A lone lysine stood out on the helical face of the target, a PIR superfamily protein from Moraxellaceae, with the starting nanobody's CDR2 loop gathered around it. The rest of the site mixed asparagines and charged residues with hydrophobic patches.

Target sequence: MNKLRDTINAFNNSITILNKACYDKQSLFLFFTFIDQLGWLSSSTEFSDGADFRNWLETYCDLTKLRCTSVDLWNTRCSFLHMGTAEHKHFNSKKHFRLAFYQNIDLSDQELVIEERKYQNPTKLVDVFDLYNCINDGIEEFIQNVESDPYLKSSVLDKCEKMNNLYIL

Starting nanobody: EVQLVESGGGLVQPGGSLRLSCAASGFTFDIYPMSWVRQAPGKGLEWVATIYWDPSLPDYVDSVKGRFTISRDNAKKSLYLQMNSLRAEDTAVYYCAKGYKGFLSGLSRGQGTLVTVSS

Predicted structure:
């Protein structure tokens, strides 16, 4: 279990360092990479995909606390990695929301709706710290599930060890 | 069940010091940032400070910078707030909270400890 906690803490520390250095966009990019890794760690396979990302969110997170869905978060992750026309095609074909992020601003529900209407495409504004809190609650549920399931625990810890072996110095 | 128990509040003169403590249980303490929030009489919740996994880089509301120090002990599952150079406007119920600043009323927090700064 220390290997899993160390992996989680390394991501969270790195995200915090970037945010405090005013690299808010890079901090958020790394946060979506973190969700990718959580999906991979929980997967029964060596490789992960969008289903693993979304399944982790749906299994462990209360997304009703956010103004978006696991599909919206997956599409945002893909937008961060694949800046281009393919991302725009997926958004337009499924009536999903684009996400825009804000922090350090107090916005009411009415103010959020007003700001969202200014976008040409359907858009939801998400408070970055609400997102971080929601995912951290999901990480707690994930840790508890890993501790209680011997097969999941073995798989997750083996994957944490594989991460550690990527550095050959 | 998440449990957060604040202690160390009291009556103190302006310029005095207090150290608040928070005992945490029922959750994985070391994977959460931890925050202090306060509520002055007749006012809403105000965020005071947040401490992260790297405890050397905390955040503070501007009104307490240089006077307050947040710290944590993950082995004891405890959060602390050292309050120096206290002012009348620091009078509030202080709450230990789990998580980032975020939506303050939605954060898990304890029952609070009262700090009164008065002559």

All structures and binding changes here were computational predictions, not observations. Numbering ran sequentially along each chain, without an antibody scheme.

That lysine, target Lys20, formed a salt bridge with binder Asp59. CDR1 reached from target Arg5 to Glu140, while CDR3 lay against target Phe129, Tyr132 and Asn133. Each mutant was built on and compared with the working design, the best sequence up to that point.

## Mutant 1: W53S+G102F

The sequence containing W53S+G102F was predicted to bind far more loosely than the start. Binder Trp53 in CDR2 had rested against target Asn12 and Asn13, while Gly102 in CDR3 skimmed target Phe129, Asp130 and Asn133. The mutant could not be placed reliably, and neither substitution could be blamed alone.

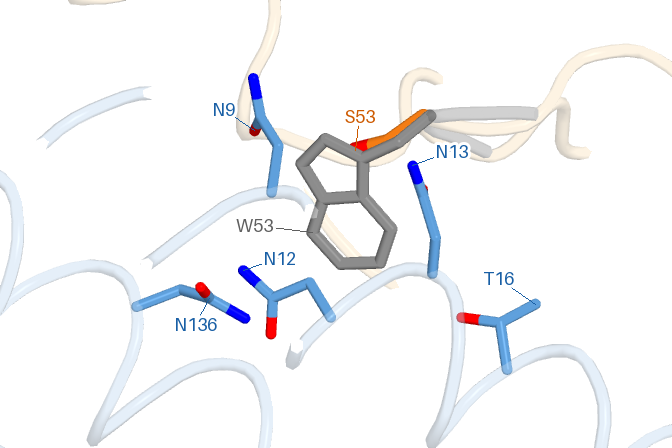
W53S near target Asn12 and Asn13, with the old side chain gray, the new one orange and target residues blue. Each close-up shows one of several predicted models, with close polar atoms joined by dashes; only those that persist from model to model count as bonds in the text.

## Mutant 2: Y100F

With Y100F in place, the nanobody was expected to bind worse. Its CDR3 Tyr100 had lain against target Phe129, Tyr132 and Asn133, with a backbone hydrogen bond to Asn133. Only a hydroxyl was removed, which may have suited this partly polar patch, but no dependable structure emerged to show how.

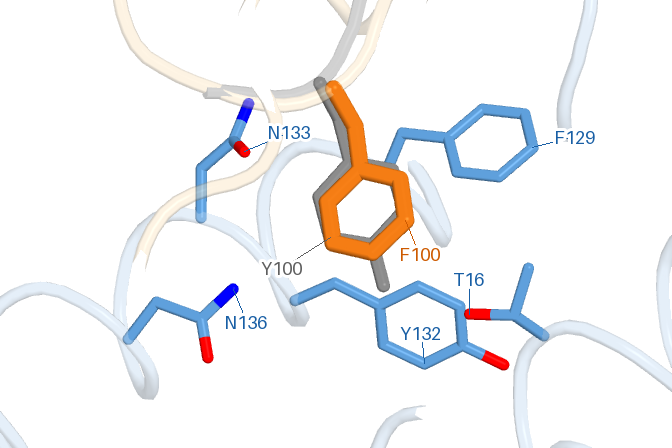
Y100F beside target Phe129, Tyr132 and Asn133.

## Mutant 3: D30E+L107V

Per the model, binding moved downward after D30E+L107V. Binder Asp30 in CDR1 had formed a salt bridge with target Arg5, and binder Leu107 in CDR3 had only grazed target Asn133. Both substitutions were conservative, and with the mutant's placement uncertain, the cause stayed unresolved.

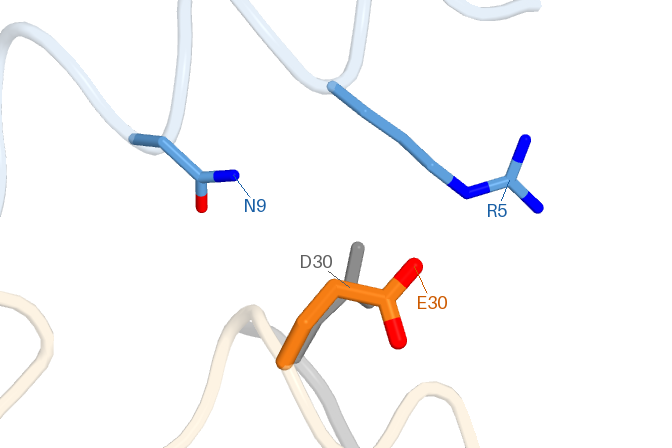
D30E beside target Arg5 and Asn9.

## Mutant 4: F27Y

The F27Y mutant's computed affinity was far lower than the working design's. Binder Phe27 in CDR1 had made only marginal contact with target Glu140, too little to explain the drop. The added hydroxyl may have disturbed the loop, though no trustworthy complex was obtained.

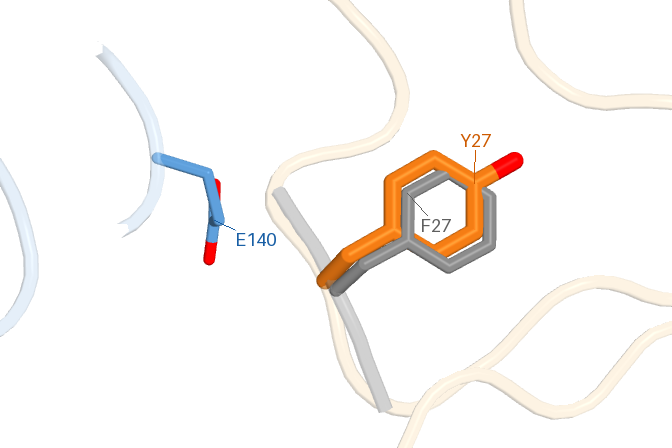
F27Y next to target Glu140.

## Mutant 5: W53Q

The sequence containing W53Q was predicted to bind far more tightly and became the working design. Binder Gln53 kept tryptophan's contact with target Asn12 but gave up Asn13, and binder Ile31 exchanged target Glu140 for Ile8. A slimmer, flexible amide probably suited this asparagine-rich helix better than a bulky indole.

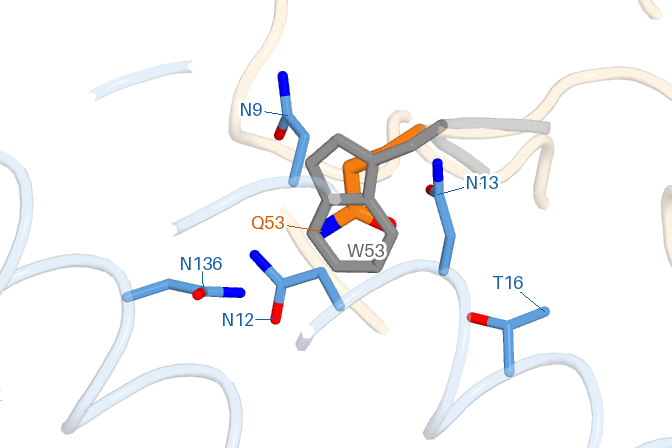
W53Q among target Asn9, Asn12, Asn13 and Thr16.

## Mutant 6: Q53T

With Q53T in place, modelled binding was worse, so Gln53 stayed. Threonine traded packing against target Asn12 for a hydrogen bond to Asn13. CDR1 gained some contacts, but its Ile31 left target Ile139 and Ile143, and its Tyr32 lost a hydrogen bond to target Asp137. Those losses apparently outweighed the gains.

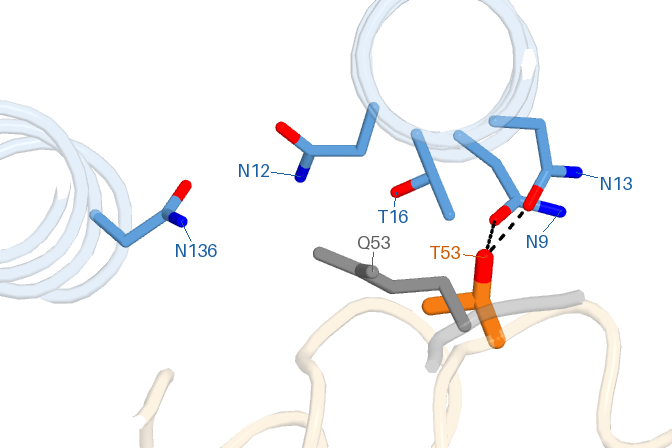
Q53T facing target Asn12 and Asn13.

## Mutant 7: D30Q

Per the model, binding moved neither clearly up nor down after D30Q, which was not carried forward. Binder Asp30's salt bridge to target Arg5 and hydrogen bond to Asn9 dwindled to glancing contacts, and binder Ile31 left target Ile8. Either the charge pair mattered little, or new CDR3 contacts with target Asp106 and Leu107 compensated.

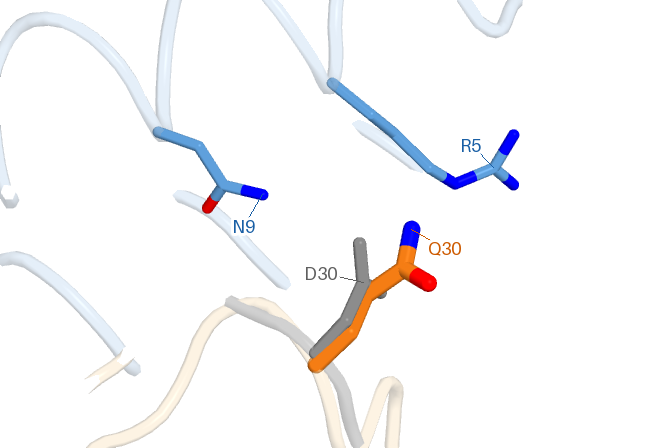
D30Q near target Arg5 and Asn9.

## Mutant 8: D59G+G102N

The predicted affinity of D59G+G102N was far lower. Binder Gly59 could not maintain the salt bridge to target Lys20. Binder Asn102 only brushed target Asp127, Phe129 and Asp130, while its neighbour Phe103 lost a backbone hydrogen bond to Asp130. Either substitution could have been responsible.

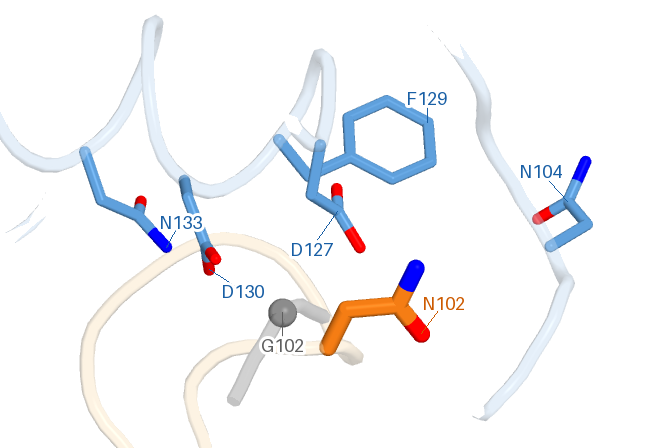
G102N near target Asp127, Phe129 and Asp130.

## Mutant 9: Y32H+Y100L

The sequence containing Y32H+Y100L was computed to bind more tightly, and both substitutions entered the working design. In CDR1, Tyr32 had contacted target Asn136, Asp137 and Glu140, hydrogen bonding to the first two. The smaller His32 stayed against Asn136 and hydrogen bonded to Glu140 instead.

Binder Leu100 retained target Phe129, Tyr132 and the backbone bond to Asn133, but no longer packed against that asparagine. Binder Ile31 also lost target Ile139. This mutant alone could not apportion the gain.

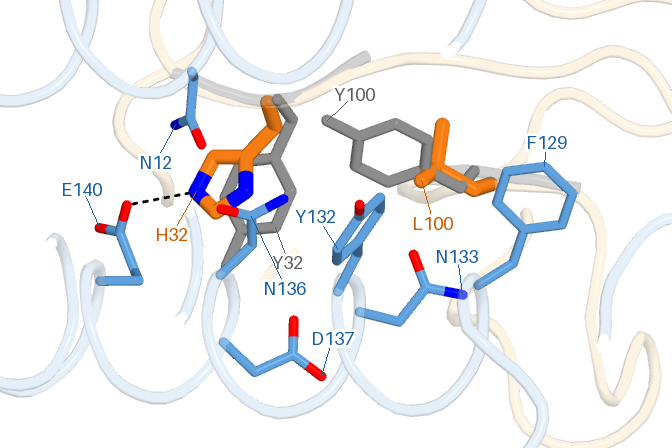
Y100L and Y32H with target Phe129, Tyr132, Asn136 and Glu140.

## Mutant 10: I31T+L100Q

With I31T+L100Q in place, the nanobody was expected to bind far worse. Binder Ile31 had nestled against target Ile8 and Ile143, and binder Leu100 against target Phe129 and Tyr132. Polar side chains presumably served these hydrophobic patches poorly, but no reliable arrangement emerged and the effects were inseparable.

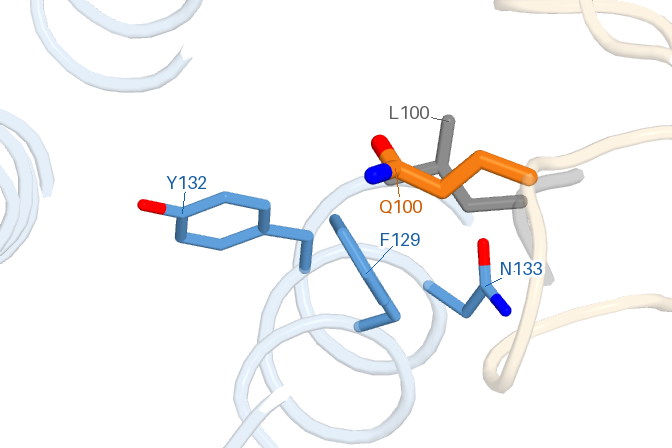
L100Q, laid onto the earlier design's pose, beside target Phe129, Tyr132 and Asn133.

## Mutant 11: Y52I

Modelled binding moved sharply downward after Y52I. Isoleucine preserved this CDR2 position's contact with target Thr16, yet binder Gln53 lost target Asn12 and binder Asp59 lost its salt bridge to target Lys20. The aromatic ring may have braced the loop in a way a branched side chain could not.

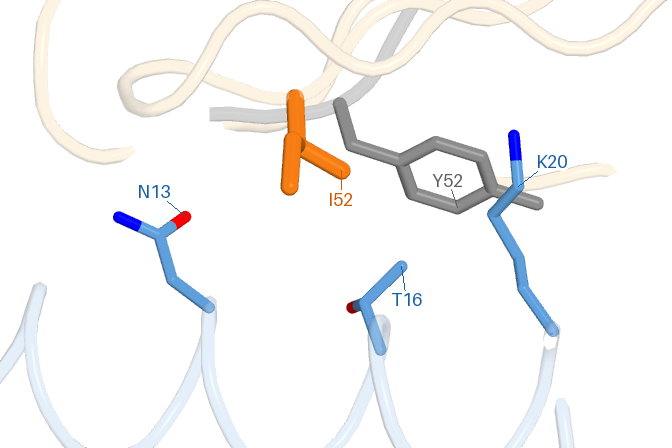
Y52I near target Asn13, Thr16 and Lys20.

## Mutant 12: T28E

The T28E mutant's affinity was predicted to be lower. Binder Thr28 in CDR1 had hydrogen bonded to target Glu140 through both backbone and side chain. Glutamate kept the backbone bond and gained a salt bridge to target Arg5, but put a negative charge beside Glu140. Repulsion and the missing hydroxyl likely cost more than the bridge returned.

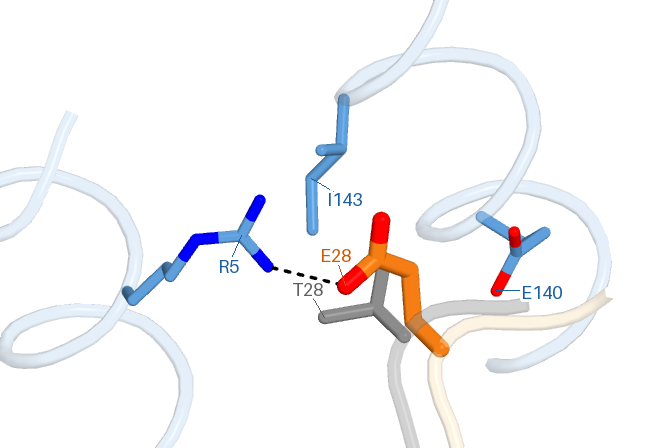
T28E with target Arg5, Glu140 and Ile143.

## Mutant 13: I31L+D54T

The sequence containing I31L+D54T bound far more loosely in the prediction. Binder Leu31 barely reached target Ile8 and Ile143, where isoleucine had fitted closely, while Thr54 in CDR2 kept the backbone hydrogen bond to target Asn13. This suggested a shape mismatch at position 31, although losing Asp54's charge could also have mattered.

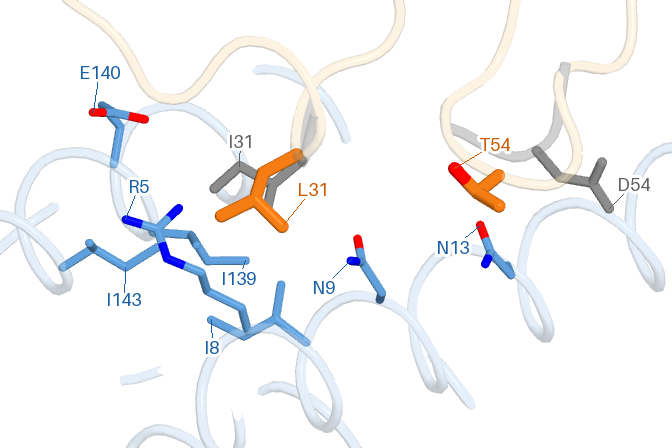
I31L and D54T with target Ile8, Asn13 and Ile143.

## Mutant 14: D59N

With D59N in place, computed binding was far worse. The salt bridge and packing against target Lys20 faded to a faint contact, and binder Asp54 lost its backbone bond to target Asn13. Because asparagine is nearly aspartate's size, the negative charge appeared to be what counted.

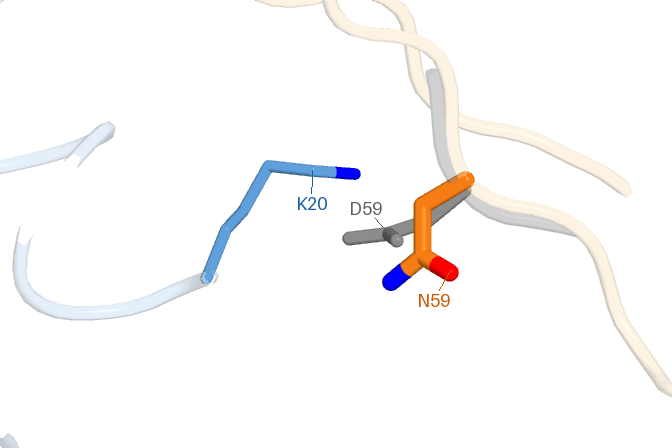
D59N next to target Lys20.

## Mutant 15: H32F+G102D

Per the model, binding fell steeply after H32F+G102D, and no credible complex was found. Phenylalanine could not reproduce binder His32's hydrogen bond to target Glu140, and aspartate added negative charge where binder Gly102 had approached target Asp127 and Asp130. Both were plausible liabilities, neither tested alone.

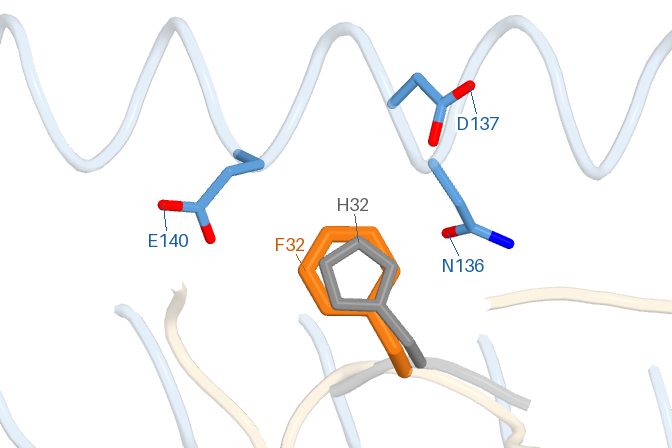
H32F near target Asn136, Asp137 and Glu140.

## Mutant 16: P33R

The P33R mutant's expected affinity was far lower. Binder Pro33 in CDR1 had scarcely met target Asn136, whereas arginine formed a hydrogen bond to target Thr16. The contacts did not explain the loss; proline's compactness or rigidity may have mattered.

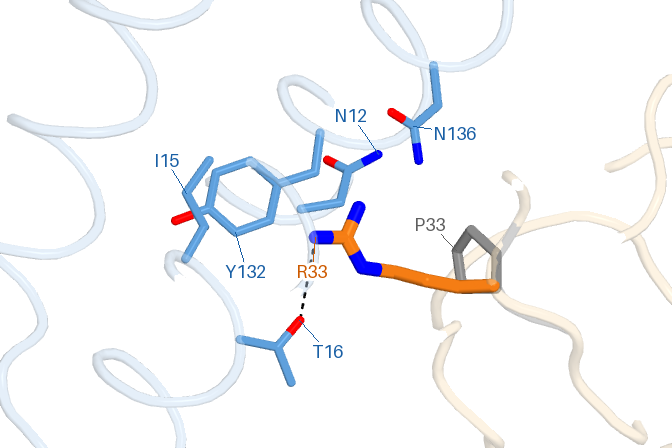
P33R among target Asn12, Thr16, Tyr132 and Asn136.

## Mutant 17: L100Y

The sequence containing L100Y was predicted to bind more tightly and became the working design. The restored tyrosine kept leucine's contacts and again packed against target Asn133, suggesting that the larger ring covered this patch better. Binder Asp30 and Gln53 also gained contacts with target Asn9, as did binder Ile31 with target Arg5. In hindsight, mutant 9's gain was attributable to Y32H.

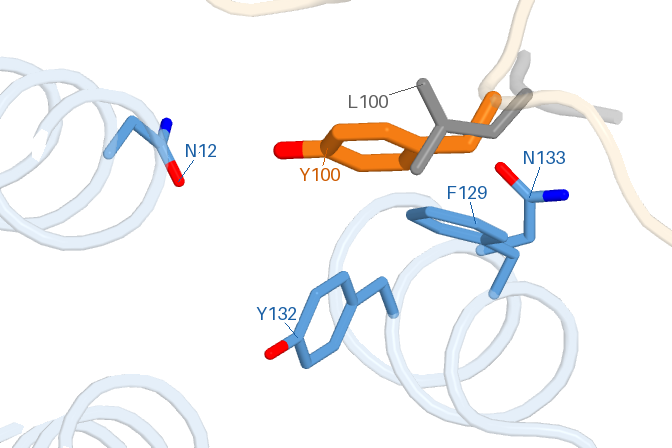
L100Y beside target Phe129, Tyr132 and Asn133.

## The resulting design

The best design overall carried Y32H+W53Q and was predicted to bind far better than the start, with a confidently modelled interface.

Final sequence: EVQLVESGGGLVQPGGSLRLSCAASGFTFDIHPMSWVRQAPGKGLEWVATIYQDPSLPDYVDSVKGRFTISRDNAKKSLYLQMNSLRAEDTAVYYCAKGYKGFLSGLSRGQGTLVTVSS

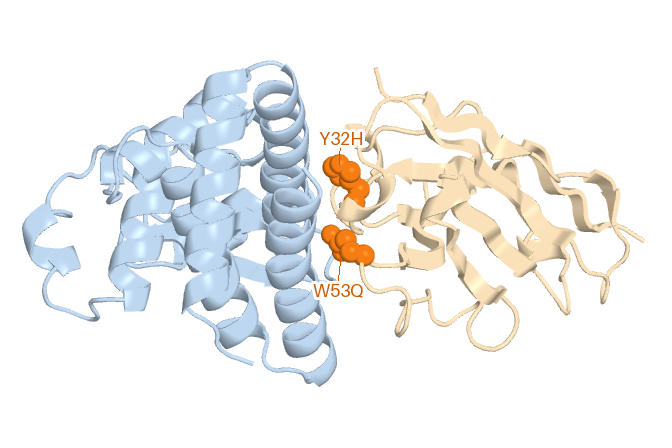
The whole final complex, with the target pale blue, the binder pale orange and the side chains changed by Y32H+W53Q as orange spheres.

## What the target wanted

The predictions favored modestly sized polar side chains against the target's polar helices: binder Gln53 at target Asn9 and Asn12, with binder His32 and Thr28 hydrogen bonding to target Glu140. For packing, they favored binder Ile31 against target Ile8 and Ile143, binder Tyr52 against target Thr16, and binder Tyr100, rather than phenylalanine or leucine, across target Phe129, Tyr132 and Asn133.

Among charges, the clearest preference was for binder Asp59 opposite target Lys20, whereas binder Asp30 tolerated a neutral amide. Binder Lys98 paired with target Asp137 but was never varied.

The predictions argued against neutralizing binder Asp59, placing an acid beside target Glu140, or putting tryptophan or threonine at binder position 53. They also favored retaining binder Phe27, Pro33 and, less certainly, Gly102, which was changed only in pairs. A new hydrogen bond or salt bridge did not by itself secure better predicted binding.